# Editing a nanobody against a Cytophagales sigma-70 factor

The starting design was a nanobody (VHH) set against helices of an RNA polymerase sigma-70 factor from Cytophagales. All structures and changes in binding described here were predicted by computation, and none was observed experimentally.

Target sequence: MSLENRLDEVKDSDEHHIRLVSLLAVGSEEAFEEIYDLFWDKLLKFVRSKIKSRESAEEIVQEIFVDLWEKRETQQIRHLSGYLFRSARNKVLDALRAQIVRDQHRDYFFRQNNRKDSGTEASLAFQDLSDAVHISLTRMPEKTREIFRMNRFEFLTVREISSRLQLSERTVEYHIAHALRILRFYLKDFLPSIVLLLIA

Starting nanobody: QVQLVESGGGLVQAGGSLRLSCAASGSDISILRAGWYRQAPGKQREVVATSLSPKHKTYADSVKGRFTISRDNDKNTVDLQMNNLKPEDTADYYCRAYISQGGSKLRKYWGQGTQVTVSS

Predicted complex (target, then binder):
Amino acid sequence: MSLENRLDEVKDSDEHHIRLVSLLAVGSEEAFEEIYDLFWDKLLKFVRSKIKSRESAEEIVQEIFVDLWEKRETQQIRHLSGYLFRSARNKVLDALRAQIVRDQHRDYFFRQNNRKDSGTEASLAFQDLSDAVHISLTRMPEKTREIFRMNRFEFLTVREISSRLQLSERTVEYHIAHALRILRFYLKDFLPSIVLLLIA
Amino acid sequence: QVQLVESGGGLVQAGGSLRLSCAASGSDISILRAGWYRQAPGKQREVVATSLSPKHKTYADSVKGRFTISRDNDKNTVDLQMNNLKPEDTADYYCRAYISQGGSKLRKYWGQGTQVTVSS
């Protein structure tokens, strides 16, 4: 690996991200632009995997960066990548909730002619999802839950988790797969779009 | 190929107004973040106004209340309305935009610049 390639890797390191956050907090436009350059494509790819409209996905990613800039002085960012992907997931979830509410309203209209209970299941998904996720997490073995949280809520890669916990990448992958199987079982009654937000 | 083309510069009396326009050419483009910068002779380039999104805009303190940045995503333009111009506003003005074309690839572009001269 050349010296130039090693310097490029430092730009994506946790240490470099901490420096960018510090500079952003004091209003550095250069730091904001560098964060934008580092994460725009990654965030857009993530959002587009959940939201089919290209224009809507781009708006969501723009809102992430607007929020980052506006809250630069008050936010406490410990892990820049995790912060940005948590914001992306939350905005995607809000967009999907709004679509589900519109679909329930339309389904209610049609069901007054045909009497079906499918709209009730969608409404239950919104109200009970938090409880179902919590229950699913409590049913996981401790190691599996820890690894799942690191991967899905902190957005750490398999390699990063492997390094931090000193487990093989194969072992980390096993735990993630195990967690997803548990989630599919307990969340089977919820709308697939909500489940997909949790399961890659 | 995406290009940014500025227009609207020129000579104006102090107290007057100018409207600068920056048009992004190309097919299937989206302007994601855009701004206007200026560079006076012998000085470093400085930010004048930035449109972070269609709804969120920031301005340098020296131009607040006098300058307004606006975007038209249908025409792919970013305009700078400059009112109550002062001699110290004399500079080369540059458009900068972050543009996505045909997908998720993000590229940064500068315009070639347009001269604004404000006489006493």

Numbering runs sequentially along each chain and follows no antibody scheme. In CDR1, Asp28 and Arg33 formed salt bridges with the target's Arg54 and Glu33, respectively, while Leu32 lay against its Trp40 and Gln62. In CDR2, Leu52 and His56 met the target's Val66, Trp69 and Glu70 region. CDR3 covered the target's Glu33, Tyr36, Asp37 and Trp40. Each variant was made from, and compared with, the best design so far, called the baseline. All edits were in the binder.

## S100I + S104T

Ser100 in CDR3 grazed the target's Arg54 and Glu58, and Ser104 its Trp40. Predicted affinity decreased. The variant had no reliable pose, and such faint original contacts did not explain the loss.

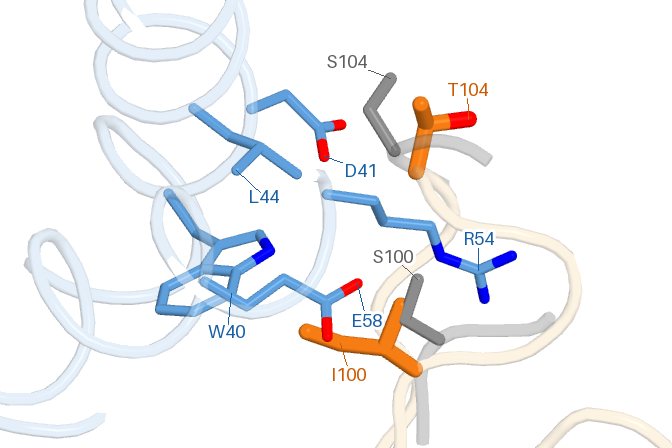
S100I + S104T near the target's Trp40, Arg54 and Glu58, with old side chains gray, new ones orange and target residues blue. The close-ups each come from a single predicted structure, whose polar contacts are dashed; the discussion ignores those that don't recur across predictions.

## L52N + P54T

In CDR2, Leu52 rested on the target's Trp69, and Pro54 brushed its Gln62. The variant was predicted to bind worse and could not be placed confidently. A polar amide may be a poor substitute for leucine beside an aromatic ring.

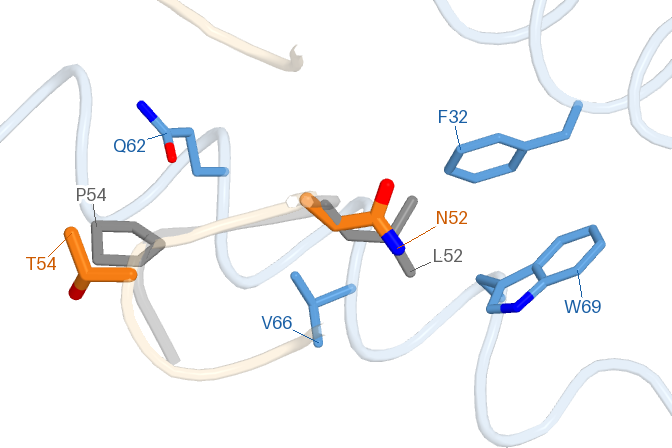
L52N + P54T laid onto the baseline's pose, near the target's Gln62 and Trp69.

## L52W + Y98F

Leu52 lay against the target's Trp69, while Tyr98 in CDR3 touched its Tyr36 and hydrogen-bonded to its Glu33. This pair was inferior by the score, with an uncertain pose. Tryptophan's bulk or the missing tyrosine hydroxyl could have been responsible.

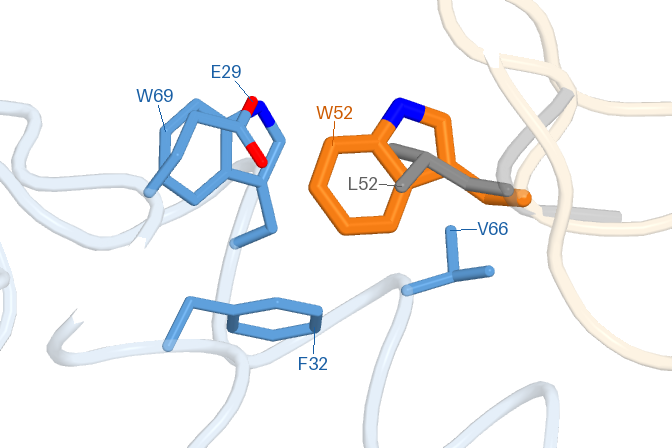
L52W beside the target's Phe32, Val66 and Trp69.

## Y98H + S100T

Tyr98 contacted the target's Glu33 and Tyr36, while Ser100 only skimmed its Arg54 and Glu58. Predicted affinity increased greatly, and the variant became the baseline.

His98 still packed on the target's Glu33 and Tyr36 but hydrogen-bonded to its Asp37, while Thr100 lightly touched its Trp40 and Glu58. The binder's Leu32 also reached the target's Glu58, and the Leu106 backbone bonded to the target's Asp41. A smaller, polar ring may have seated the loop better on this acidic helix, although neither edit was tested alone.

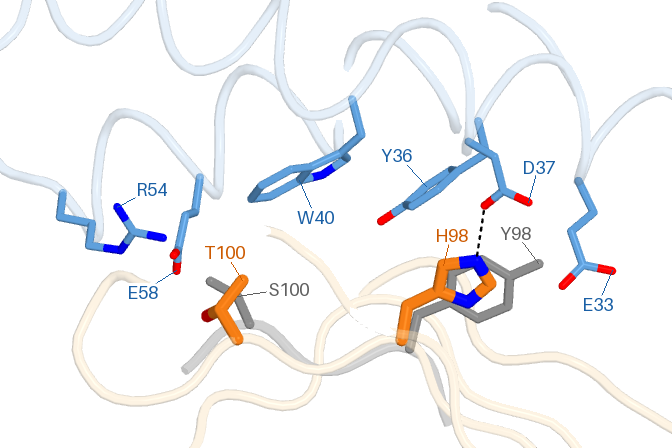
Y98H + S100T among the target's Glu33, Tyr36, Asp37 and Trp40.

## I31L + R33Q

In CDR1, Ile31 hardly met the target's Gln62, whereas Arg33 bridged its Glu29 and Glu33 and leaned on its Tyr36. The variant was predicted to bind far more weakly. No dependable pose emerged, plausibly because neutral glutamine cannot form those salt bridges.

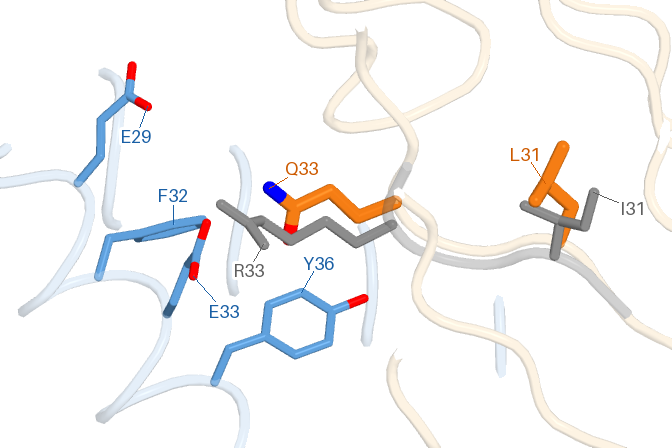
I31L + R33Q, with the target's Glu29, Glu33 and Tyr36.

## S53A + T58Y

In CDR2, Ser53 packed against the target's Gln62, and Thr58 grazed its Trp69. Predicted affinity fell steeply. With the pose unresolved, the lost serine hydroxyl and the added ring both remained possible causes.

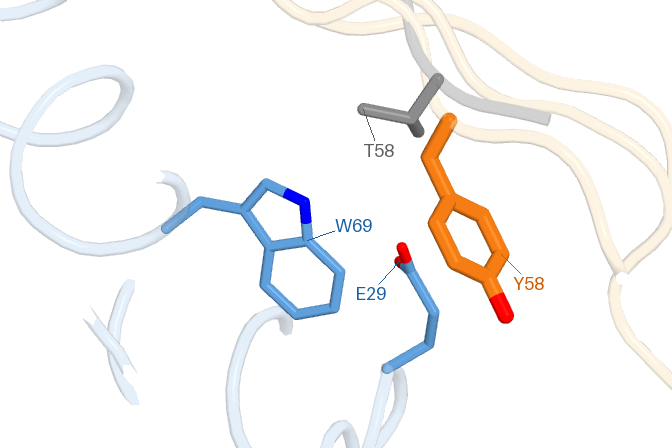
T58Y near the target's Glu29 and Trp69.

## P54G + S104Y

Pro54 brushed the target's Gln62, and Ser104 had no lasting contact. The variant was far inferior by the score and lacked a trustworthy pose. The contacts offered no explanation, though replacing proline with glycine may have loosened CDR2.

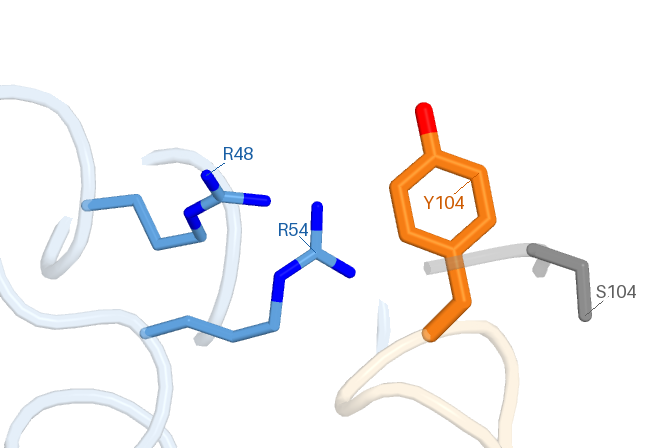
S104Y near the target's Arg48 and Arg54.

## S53N + K108S

Ser53 sat against the target's Gln62, and Lys108 in CDR3 formed a salt bridge with its Asp37. Predicted binding was weaker.

Asn53 only skimmed the target's Gln62 and Val66, and Ser108 held no steady contact. New hydrogen bonds from the binder's Tyr37 and Leu52 backbone came with lost contacts to the target's Glu58 and Trp69. Removing the charge pair probably contributed.

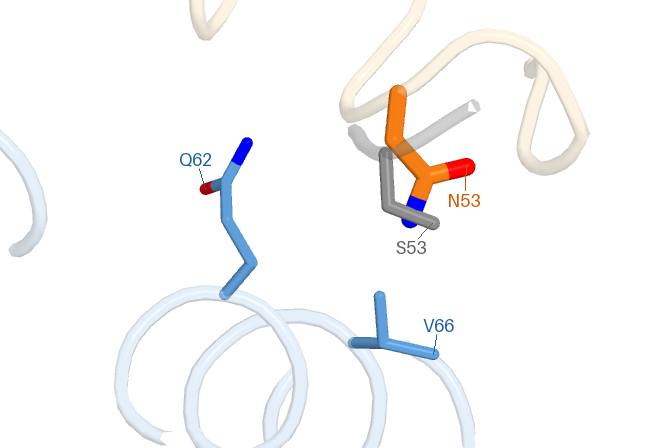
S53N beside the target's Gln62 and Val66.

## L32F + R96P

Leu32 packed on the target's Trp40 and Glu58, with a backbone bond to its Gln62. Arg96 in CDR3 paired with the target's Glu33. The variant was predicted to bind much worse, and its placement was uncertain. Proline removed a charge and may have distorted the loop's base, while phenylalanine may have been too broad.

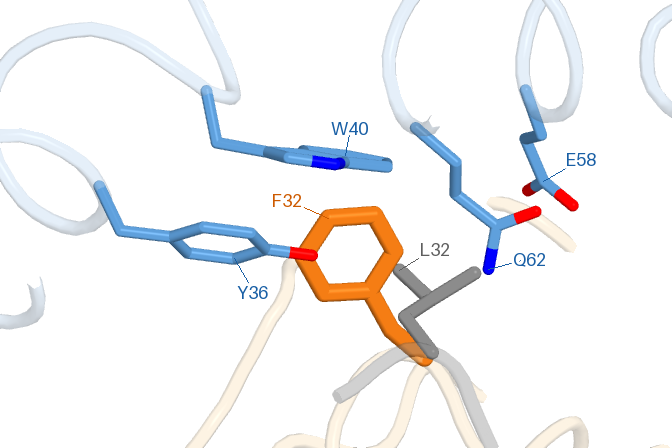
L32F laid onto the baseline's pose, near the target's Trp40, Glu58 and Gln62.

## R33L + G103Q

Arg33 bridged the target's Glu29 and Glu33, and Gly103 in CDR3 lightly touched its Arg54. Predicted affinity dropped sharply, and no convincing pose remained. As with R33Q, leaving two carboxylates without their positive partner was a likely cause.

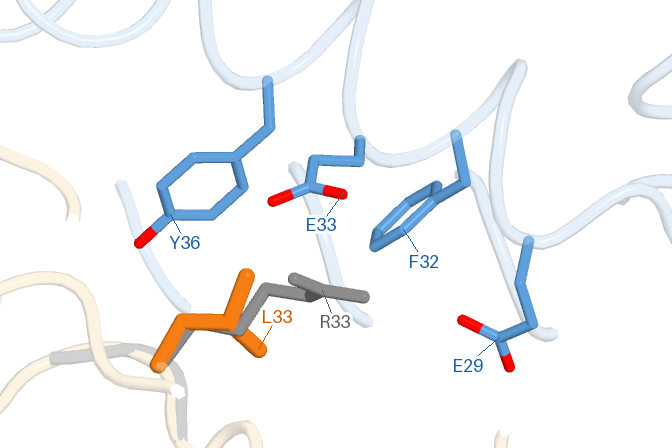
R33L laid onto the baseline's pose, near the target's Glu29, Glu33 and Tyr36.

## R96G + L106F

Arg96 formed a salt bridge with the target's Glu33. Leu106 in CDR3 lay on the target's Tyr36 and Trp40, its backbone bonded to Asp41. The variant was predicted to bind much more weakly and had no secure pose. Losing the charge or crowding the aromatic pair could each account for this.

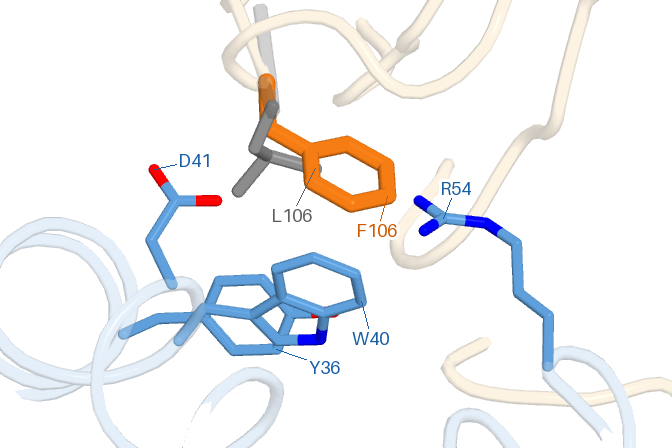
L106F laid onto the baseline's pose, near the target's Tyr36, Trp40 and Asp41.

## L52F + T58Y

Leu52 fitted against the target's Phe32, Val66 and Trp69, while Thr58 just reached that tryptophan. By the score, the variant was far inferior.

Phe52 kept the target's Phe32 and Trp69 but lost Val66, and Tyr58 packed on the target's Glu29 and Trp69. The pose shifted, breaking contacts with the target's Glu58 and Gln62. The larger rings seemed to be accommodated only by displacing the binder.

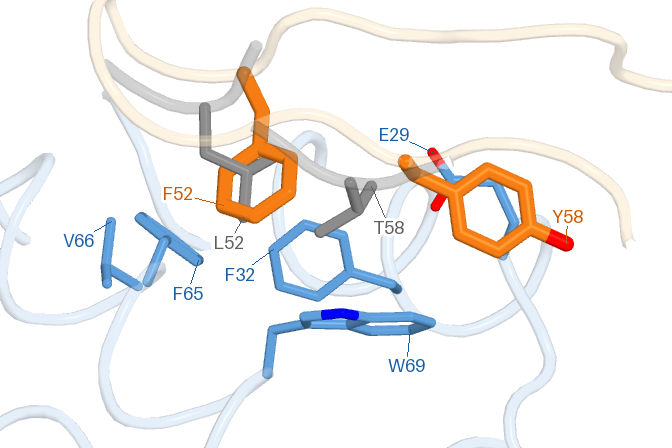
L52F + T58Y among the target's Glu29, Phe32, Val66 and Trp69.

## L32K + T58N

Leu32 lay against the target's Trp40 and acidic Glu58, and Thr58 grazed its Trp69. The variant was predicted to bind more tightly and was carried forward.

Lys32 kept the Trp40 packing and the backbone bond to the target's Gln62, and added a salt bridge with its Glu58. Lysine probably suited the site by combining a hydrocarbon stem with a charged tip, although the edits were not separated. Asn58 settled on the target's Trp69, while the binder's Leu52 left that ring and gained the target's Tyr36 and a backbone bond to Gln62. The binder's Tyr37 bonded to the target's Glu33, but Ser30 and Ser53 lost their contacts.

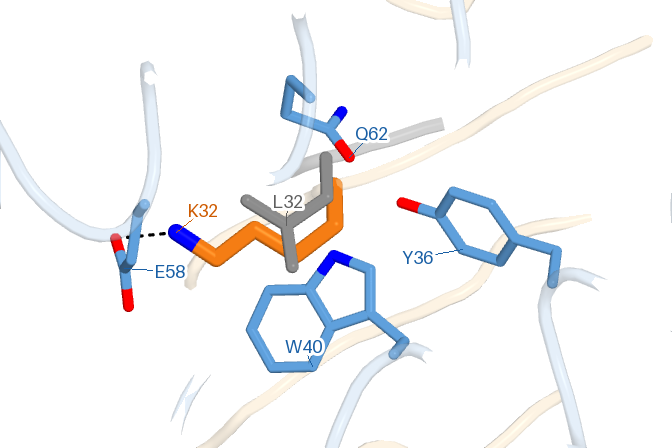
L32K beside the target's Trp40, Glu58 and Gln62.

## H98I + L106F

His98 hydrogen-bonded to the target's Asp37, and both it and Leu106 packed on the target's Tyr36. Predicted affinity decreased greatly. The pose was unreliable, perhaps because isoleucine's side chain cannot make that bond or because phenylalanine crowded the site.

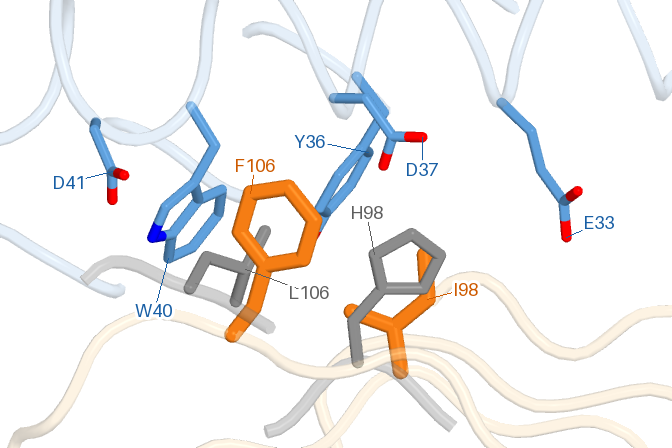
H98I + L106F near the target's Tyr36, Asp37 and Trp40.

## S53T + K105T

Ser53 by now had no stable contact, and Lys105 in CDR3 rested on the target's Asp41. The variant was superior by the score and became the baseline.

Thr53 lightly touched the target's Gln62 and Val66, Thr105 retained the Asp41 contact, and the binder's His56 gained packing on the target's Glu70. The lysine's charge was apparently dispensable, but these small changes did not clearly explain the gain.

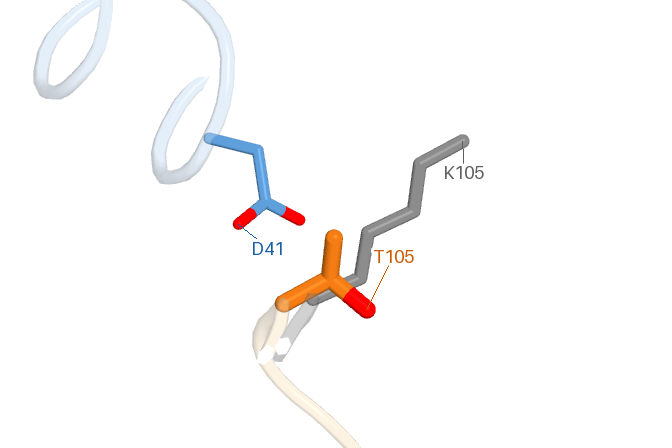
K105T beside the target's Asp41.

## N58V + G103F

Asn58 lay on the target's Trp69, and the Gly103 backbone hydrogen-bonded to its Arg54. The variant was predicted to bind far worse.

Val58 kept the tryptophan contact, while Phe103 packed on the target's Arg48 and Arg54 without the backbone bond. The binder's Leu52 lost its hold on the target's Tyr36, Gln62 and Phe65, suggesting that the new packing cost a better fit elsewhere.

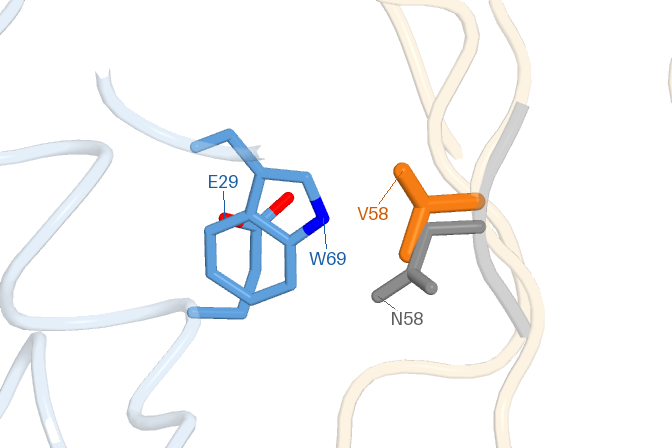
N58V near the target's Glu29 and Trp69.

## L52F + L106F

Leu52 nestled among the target's Phe32, Tyr36, Phe65 and Val66, and Leu106 lay on its Tyr36 and Trp40. Predicted affinity fell markedly, with no credible pose. As in earlier variants, rings at these positions may have been too large.

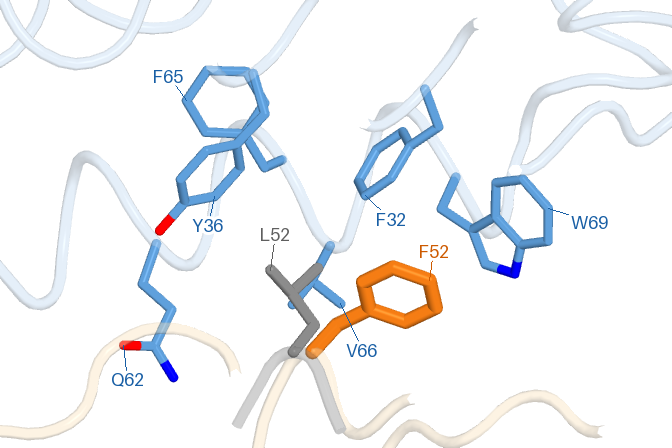
L52F among the target's Phe32, Tyr36, Phe65 and Val66.

## The final design and what the target favors

The best design carried L32K + S53T + T58N + Y98H + S100T + K105T. It was predicted to bind far better than the start, with a confidently modelled interface.

Final sequence: QVQLVESGGGLVQAGGSLRLSCAASGSDISIKRAGWYRQAPGKQREVVATSLTPKHKNYADSVKGRFTISRDNDKNTVDLQMNNLKPEDTADYYCRAHITQGGSTLRKYWGQGTQVTVSS

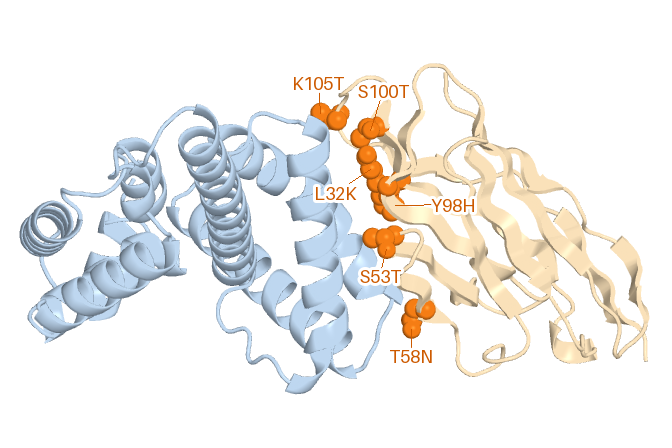
The final complex, with the target pale blue, the binder pale orange and side chains that differ from the start as orange spheres.

Because edits came in pairs, the preferences of single positions remain inferences. The predictions favored positive side chains facing the target's acids: Lys32 at Glu58, Arg33 at Glu29 and Glu33, Arg96 at Glu33, and Lys108 at Asp37. They also favored histidine at binder positions 56 and 98, hydrogen-bonding to the target's Glu70 and Asp37, respectively.

The target's hydrophobic patches were best met by leucines, with Leu52 against Phe32, Tyr36, Phe65 and Val66, and Leu106 against Tyr36 and Trp40. Around them, the predictions favored compact binder residues: threonine at 53, 100 and 105, asparagine at 58 and glycine at 103. They disfavored every variant that removed the charge at binder position 33, 96 or 108, replaced Pro54, or put an aromatic ring at 32, 52, 58, 103, 104 or 106.